Scientist: The target is a bacterial protein containing a RES domain, and the binder is a helical minibinder of 65 residues.

Target sequence: MMRVARIDLCVKSLEKSFAKIQPVSLDTVCYGIVSEKHDSLNSNGSLLVSGRYNNRQFLVLYFSESKEVCFAEKERKTTIKTKSIYKIAKIKAKLKKVLDLTNSDNLKKLSVKKEELISEDWSIPQHIATLAFQKGDEAILVPSATRKGNNLVIFPENYSKGSIVDKTLEETL

Starting binder: GINLALVPKPIVERLRKKFPGVEEEFLARLVYYMMNESRSDALDFIDNAGDIPEEIKAALRMLVQ

The two are predicted to dock like this:
């Protein structure tokens, strides 16, 4: 019986192609929003709650390339307005093994469309993140589902010697 | 009493492979602190470890931060 689930076929092709993508170094500034009771560098929530690039299997941090993307991501995720006080952190990230999934050549090699990464079906993004994590990449650079820029998804368990992920500024919103 | 049954075993196993000179129970307790206690408690736990080399402590602090 032919399996008609497109995701099963994409997963098989993705696994064969994934080793062909070379990670790059990245030295950048990015941003994260958390409630006042949490630390912006605390990745523990990713073991309790699934996201676009994690399914509770490993530690993950999500950061955005700009404050604009960061606010847009927060607004997109907020279903019910709350009285919570939030903080925005400015993060210096210097990483040695970052998989660039905003690069169209890399997406072509994986036979993955940008729209599949920002879709409400997280199966492909989660599988990509799992493969990148297992390969030892420290992070993946991905398009934001907000379409306003890119996100940096970091895997703290894979930090290389000399890598930097530091909070340089934090302000209450 | 720390309830280590709440600590995901796969993350502890990966950390044991990355830090083979560190006792598995220490790593499990560290993950527990990360999940259930303040960041400063986790850092204090690392700082007070007696027989862990400083270079390993530095890597563990980066994981916790």
């Amino acid at each position: 019986m032919m399996r008609v689930a497109r995701i099963d076929l994409c997963v098989k092709s993705l696994e064969k192609s994934f080793a062909k993508i070379q990670p790059v170094s990245l030295d950048t500034v990015c941003y994260g929003i958390v409630s006042e009771k949490h630390d912006s560098l605390n990745s523990n929530g990713s073991l309790l709650v699934s996201g676009r690039y994690n399914n509770r299997q490993f530690l993950v941090l999500y950061f955005s390339e700009s404050k604009e993307v960061c606010f847009a991501e927060k607004e997109r995720k907020t279903t019910i307005k709350t009285k919570s006080i939030y903080k925005i952190a400015k993060i210096k990230a210097k990483l040695k093994k970052v998989l660039d999934l905003t690069n169209s050549d890399n997406l072509k090699k994986l036979s993955v469309k940008k729209e599949e990464l920002i879709s409400e079906d997280w199966s492909i993004p989660q599988h990509i993140a799992t493969l990148a994590f297992q390969k030892g990449d420290e992070a993946i650079l991905v398009p934001s589902a907000t379409r306003k820029g890119n996100n940096l998804v970091i895997f703290p368990e894979n930090y290389s010697k000399g890598s930097i992920v530091d909070k340089t500024l934090e302000e209450t919103l | 009493g720390i309830n280590l049954a709440l600590v995901p075993k796969p993350i502890v196993e990966r950390l044991r492979k990355k830090f083979p000179g560190v006792e598995e129970e220490f790593l499990a307790r560290l993950v527990y602190y990360m999940m259930n206690e303040s960041r400063s408690d986790a850092l204090d736990f690392i700082d007070n470890a007696g027989d862990i080399p400083e270079e390993i402590k530095a890597a563990l602090r980066m994981l916790v931060q």

What is the site like?

Colleague: It offers nonpolar surface at Leu41, Leu47, Leu59, Phe133 and Tyr159, charges at Asp39, Glu157 and Lys161, and a strand that includes Ile164 and Val165. All structures and binding outcomes here are computed predictions, not measurements.

Scientist: Each candidate adds mutations to the reference, the best binder so far. Is aspartate in place of Lys18, with histidine in place of Arg39, predicted to be harmful or helpful?

Colleague: Very harmful, apparently. Lys18, on the binder's first helix, hydrogen-bonds to the backbone of target Glu157 and Tyr159, while Arg39, on its third, forms a salt bridge with target Asp39. The candidate has no reliable pose, but aspartate cannot donate those hydrogen bonds, and histidine is mostly uncharged.

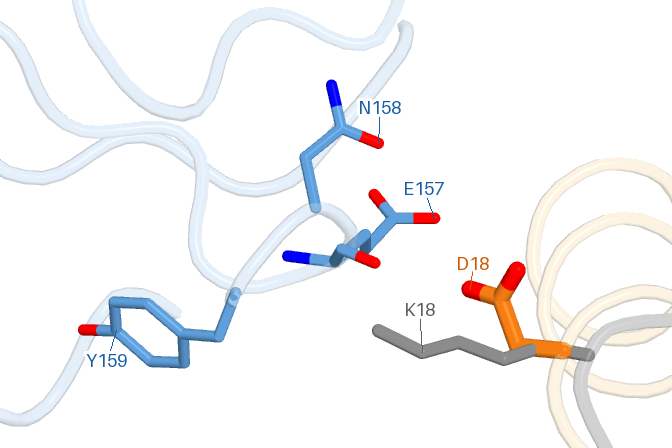
Aspartate in place of Lys18, overlaid on the earlier pose near target Glu157 and Tyr159, with the old side chain gray, the new one orange and target residues blue. In every panel, a dashed line is a polar contact in that particular model; a bond that most other predictions lack is treated as absent in the text.

Scientist: Would a candidate with valine in place of Ile11 and lysine in place of Leu63 be expected to bind better or worse?

Colleague: Far worse than the reference. Ile11, on the first helix, rests against target Leu59 and Glu157, and Leu63, on the fourth, against target Pro156 and Glu157. The new placement is uncertain. Shortening one nonpolar side chain and charging the other may loosen the packing around that glutamate.

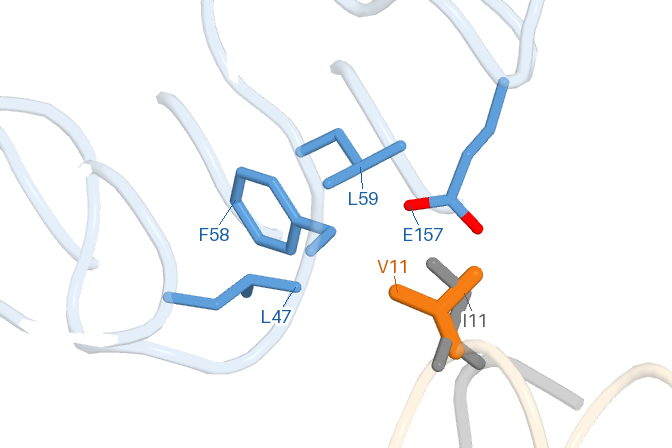
Valine in place of Ile11, with target Leu47, Leu59 and Glu157.

Scientist: Will the target be bound less tightly with arginine in place of Lys18 and glutamate in place of Gln65?

Colleague: Yes, much less tightly, by prediction, and no clear pose emerges. Gln65, the binder's last residue, lies against target Leu41 and hydrogen-bonds to the backbone of target Val165. Glutamate lacks its amide donor, and arginine keeps lysine's charge but may be too bulky. Either could be responsible.

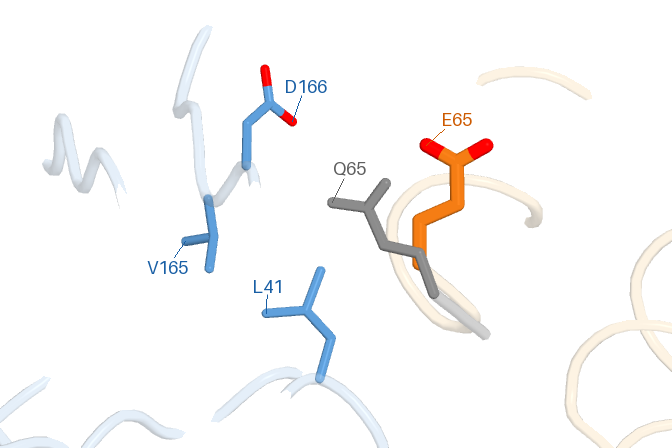
Glutamate in place of Gln65, overlaid on the earlier pose near target Leu41 and Val165.

Scientist: With lysine in place of Arg14 and phenylalanine in place of Lys18, would the modelled complex be more or less stable?

Colleague: Much less stable. Arg14, on the first helix, hydrogen-bonds to the backbone of target Gln57, leans on target Phe133 and forms a salt bridge with target Glu157. The candidate cannot be placed with confidence, but lysine probably cannot span all three, and phenylalanine has no donor to replace that of Lys18.

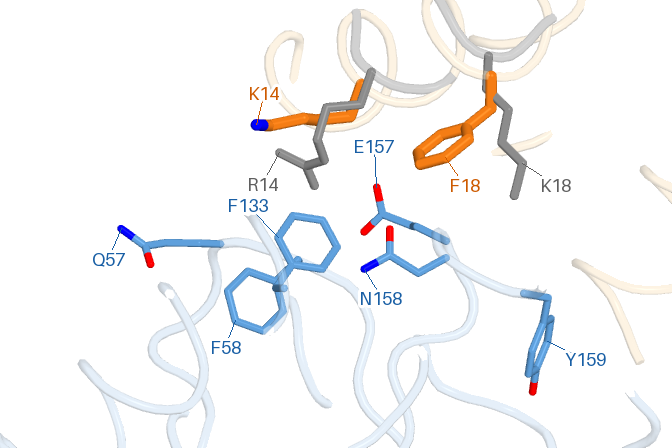
Lysine in place of Arg14 and phenylalanine in place of Lys18, overlaid on the earlier pose near target Gln57, Phe133, Glu157 and Tyr159.

Scientist: Is leucine in place of Met34, with lysine in place of Met62, harmful or helpful?

Colleague: Harmful, the prediction says, and the pose is unresolved. Met34, on the second helix, makes a backbone hydrogen bond with target Asn44, which leucine could in principle keep. Met62, on the fourth, nestles against target Tyr159, Ser163 and Ile164, a largely nonpolar patch where a charge may be costly.

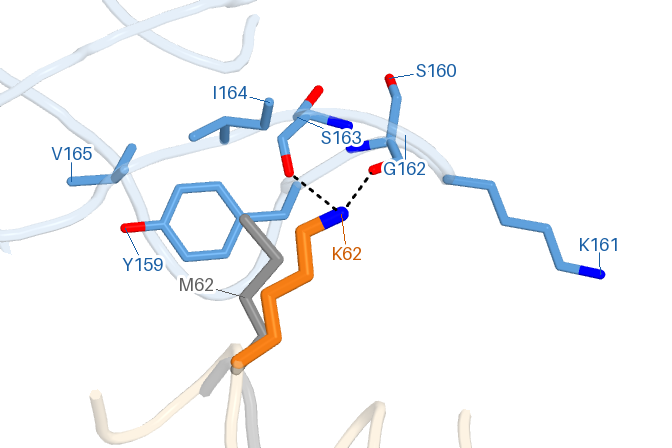
Lysine in place of Met62, with target Tyr159, Ser163 and Ile164.

Scientist: Would methionine in place of Arg14 and alanine in place of Gln65 make predicted binding better or worse?

Colleague: Far worse than the reference, with no dependable pose. Methionine might still cover target Phe133 but cannot pair with target Glu157, and alanine is probably too short to reach target Leu41.

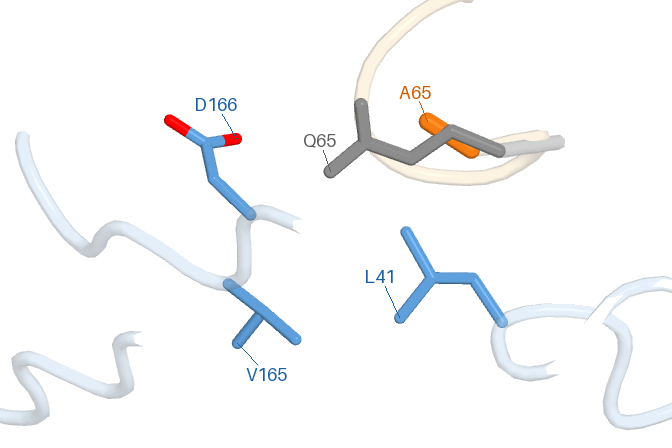
Alanine in place of Gln65, overlaid on the earlier pose near target Leu41 and Val165.

Scientist: Will the target be held less tightly with lysine in place of Leu6 and leucine in place of Ala59?

Colleague: No, much more tightly, according to the prediction. Ala59, on the binder's fourth helix, has no lasting contact with the target, whereas leucine reaches target Tyr159 and Ser160. Position 6, in a loop, makes no consistent contact either way. The extra nonpolar packing is the likelier cause, though the mutations come together. Both carry forward into the new reference.

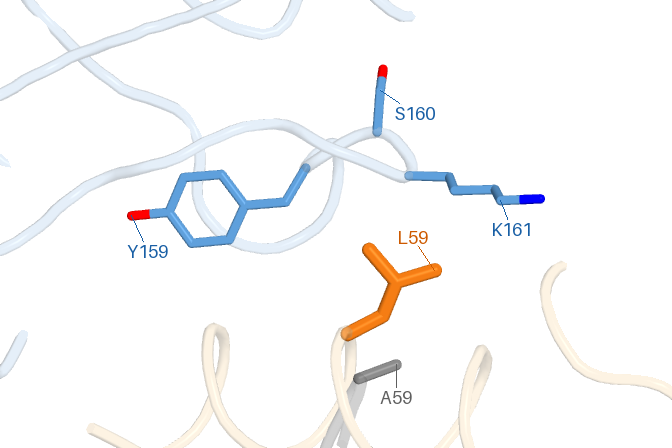
Leucine in place of Ala59, with target Tyr159 and Ser160.

Scientist: If leucine in place of Pro8 and valine in place of Met35 went into that binder, would the complex be more or less stable?

Colleague: Less stable, as modelled. Met35, on the second helix, lies against target Asn44 and Leu47, which the shorter valine only grazes, so lost reach may be the cause. Loop position 8 just brushes target Leu47 before and after. Binder Val7 gains contact with that leucine, while binder Ile11 loses target Leu59.

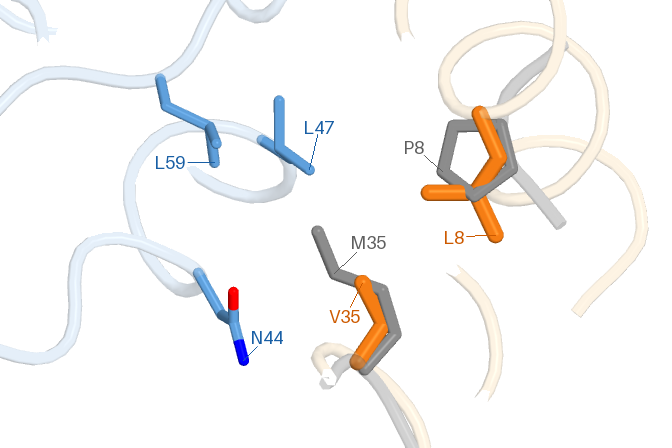
Valine in place of Met35 and leucine in place of Pro8, with target Asn44, Leu47 and Leu59.

Scientist: Is methionine in place of Pro8, with isoleucine in place of Arg14, expected to harm or help?

Colleague: To harm, and greatly, leaving no trustworthy pose. Pro8 contributes little direct contact, so suspicion falls on isoleucine, which offers neither arginine's salt bridge nor its side-chain hydrogen bond.

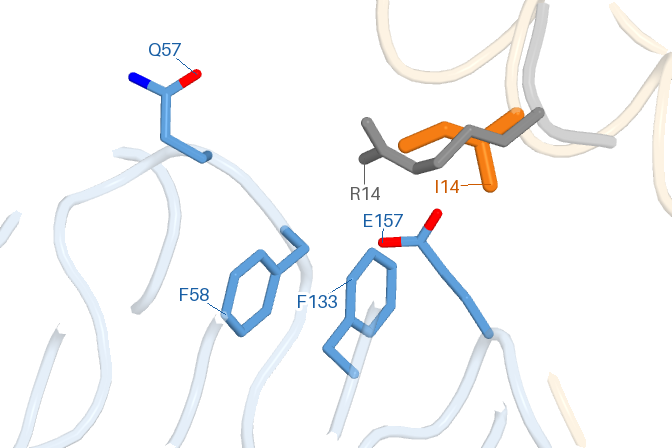
Isoleucine in place of Arg14, overlaid on the earlier pose near target Gln57, Phe133 and Glu157.

Scientist: Would a candidate with leucine in place of Met34 and lysine in place of Met35 bind better or worse?

Colleague: Worse than the reference, by prediction. Leu34 trades the backbone hydrogen bond with target Asn44 for packing against target Asn44 and Leu59. Lys35 makes a backbone hydrogen bond with that asparagine but gives up methionine's packing, and binder Ile11 loses target Glu157. Target Leu47 seems to prefer a long, uncharged neighbour.

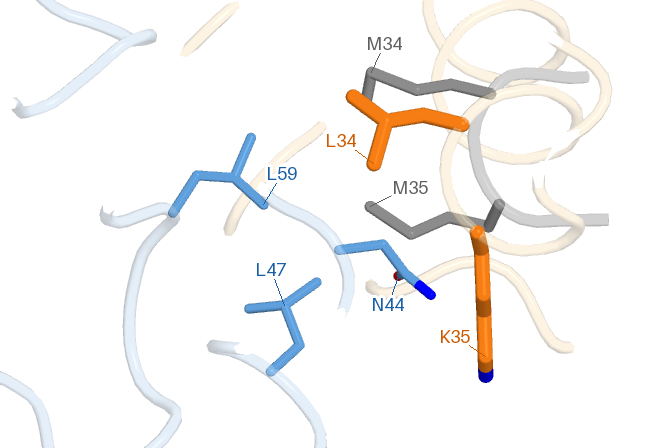
Leucine in place of Met34 and lysine in place of Met35, with target Asn44, Leu47 and Leu59.

Scientist: Will binding be less tight with lysine in place of Met35 and serine in place of Gln65?

Colleague: Yes, far less tight in the prediction. Lys35 again swaps packing for a backbone hydrogen bond with target Asn44. Binder Met34 loses its own bond there, and binder Ile11 loses target Glu157. Serine merely skims target Leu41 and Asn42, without the bond to target Val165. The steeper fall than in the previous candidate suggests that glutamine's reach matters.

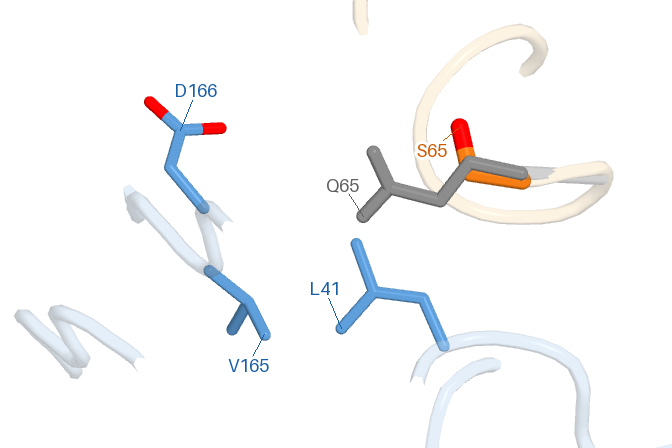
Serine in place of Gln65, with target Leu41 and Val165.

Scientist: With lysine in place of Arg14 and glutamate in place of Leu63, would the complex be more or less stable?

Colleague: Much less stable, as computed, and the placement is doubtful. Lysine keeps the charge but lacks arginine's broad, flat hydrogen-bonding group. Glutamate would replace nonpolar packing with a negative charge beside target Glu157, which probably repels it.

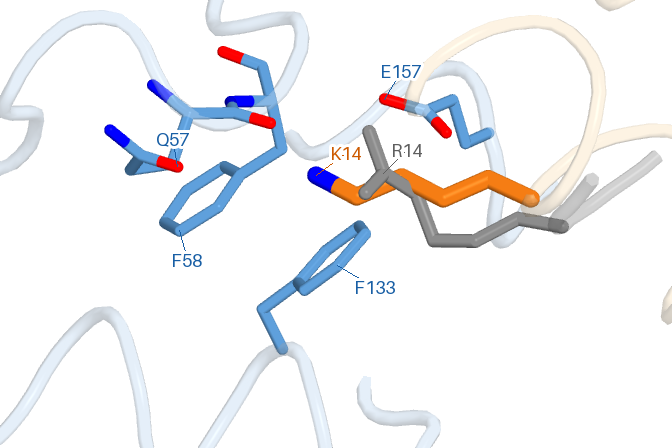
Lysine in place of Arg14, overlaid on the earlier pose near target Gln57, Phe133 and Glu157.

Scientist: Is histidine in place of Phe45, with aspartate in place of Glu55, harmful or helpful?

Colleague: Helpful, apparently, in the prediction. Position 45, on the third helix, has no persistent target contact with either residue. On the fourth helix, aspartate keeps glutamate's packing and salt bridge with target Lys161, while binder Arg39 loses its salt bridge with target Asp39. These contacts do not explain the gain. Both mutations join the reference.

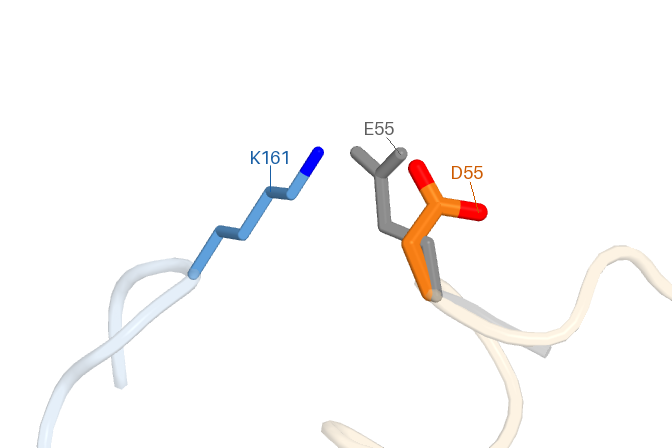
Aspartate in place of Glu55, with target Lys161.

Scientist: Would lysine in place of Glu37 and lysine in place of Ala58 give better or worse predicted binding?

Colleague: Worse than the reference. Glu37, in a binder loop, lightly touches target His38 and Asn42, and lysine loses that touch. Position 58, on the fourth helix, makes no regular contact either way. The added positive charge might matter, but the contacts say little.

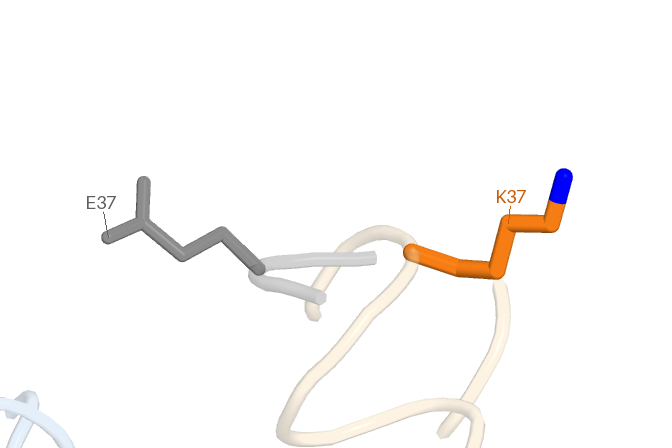
Lysine in place of Glu37, with the old binder overlaid on the new pose and no target residue near enough to draw.

Scientist: Will the target be bound less tightly with glutamate in place of Arg14 and glycine in place of Glu37?

Colleague: Yes, the predicted loss is large, and no convincing pose remains. Glutamate would face target Glu157 with a like charge where there was a salt bridge, and glycine may also slacken the binder's loop.

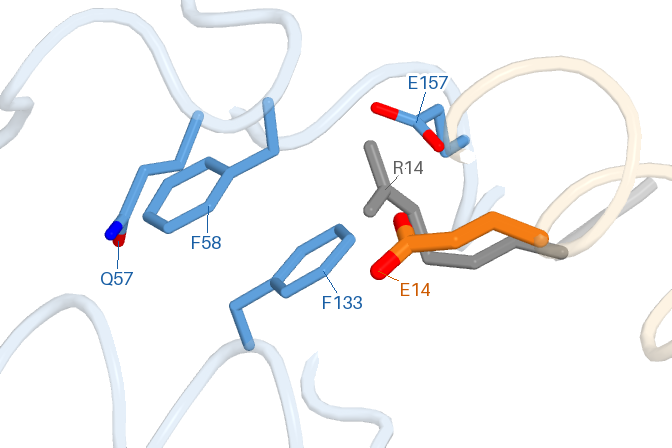
Glutamate in place of Arg14, overlaid on the earlier pose near target Gln57, Phe133 and Glu157.

Scientist: If lysine in place of Glu37 and serine in place of Asp44 went in, would the complex be more or less stable?

Colleague: Less stable, as predicted structures go. Lys37 brushes target His38 but no longer target Asn42, and binder position 44, on the third helix, has no stable contact before or after. Both candidates with Lys37 remove negative charge and fare worse, hinting at an electrostatic cost, though neither isolates it.

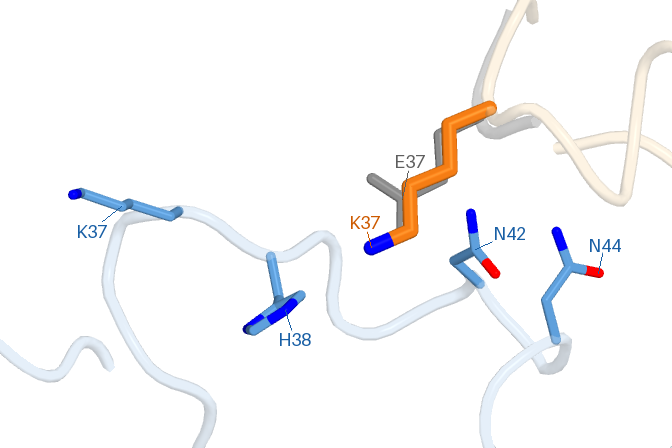
Lysine in place of binder Glu37, with target His38, Asn42 and Asn44.

Scientist: Which design is best overall?

Colleague: The one carrying Lys6, His45, Asp55 and Leu59. It is predicted to bind far better than the start, with a confidently modelled interface.

Final binder: GINLAKVPKPIVERLRKKFPGVEEEFLARLVYYMMNESRSDALDHIDNAGDIPEDIKALLRMLVQ

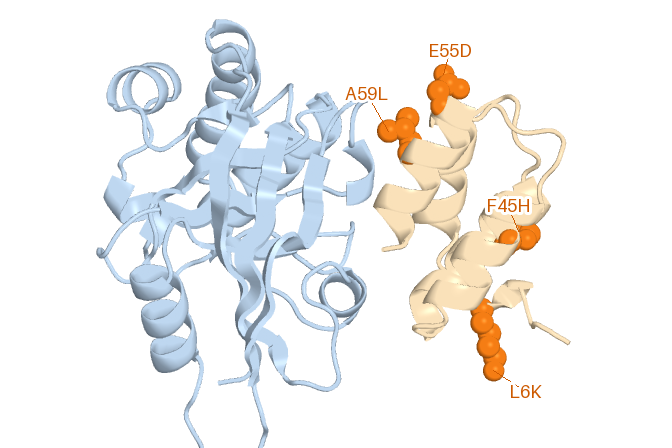
The whole final complex, with the target pale blue, the binder pale orange and side chains that differ from the start as orange spheres.

Scientist: So what does this target want from a binder?

Colleague: The predictions favor Arg14, linking target Gln57, Phe133 and Glu157, and Lys18, donating hydrogen bonds to the target backbone nearby. They favor sizeable nonpolar side chains: Ile11 and Met35 around target Leu47, and the binder's Leu59, Met62 and Leu63 along the target stretch from Pro156 to Val165. At the edges, binder Met34 bonds to target Asn44, an acid at position 55 pairs with target Lys161, and Gln65 reaches target Leu41 and Val165.

Because mutations come in pairs, each position's importance is an inference. Still, the predictions argue against replacing Arg14 or Lys18, even with the same charge, shortening positions 11, 35 or 65, charging positions 35, 62 or 63, and putting lysine at 37.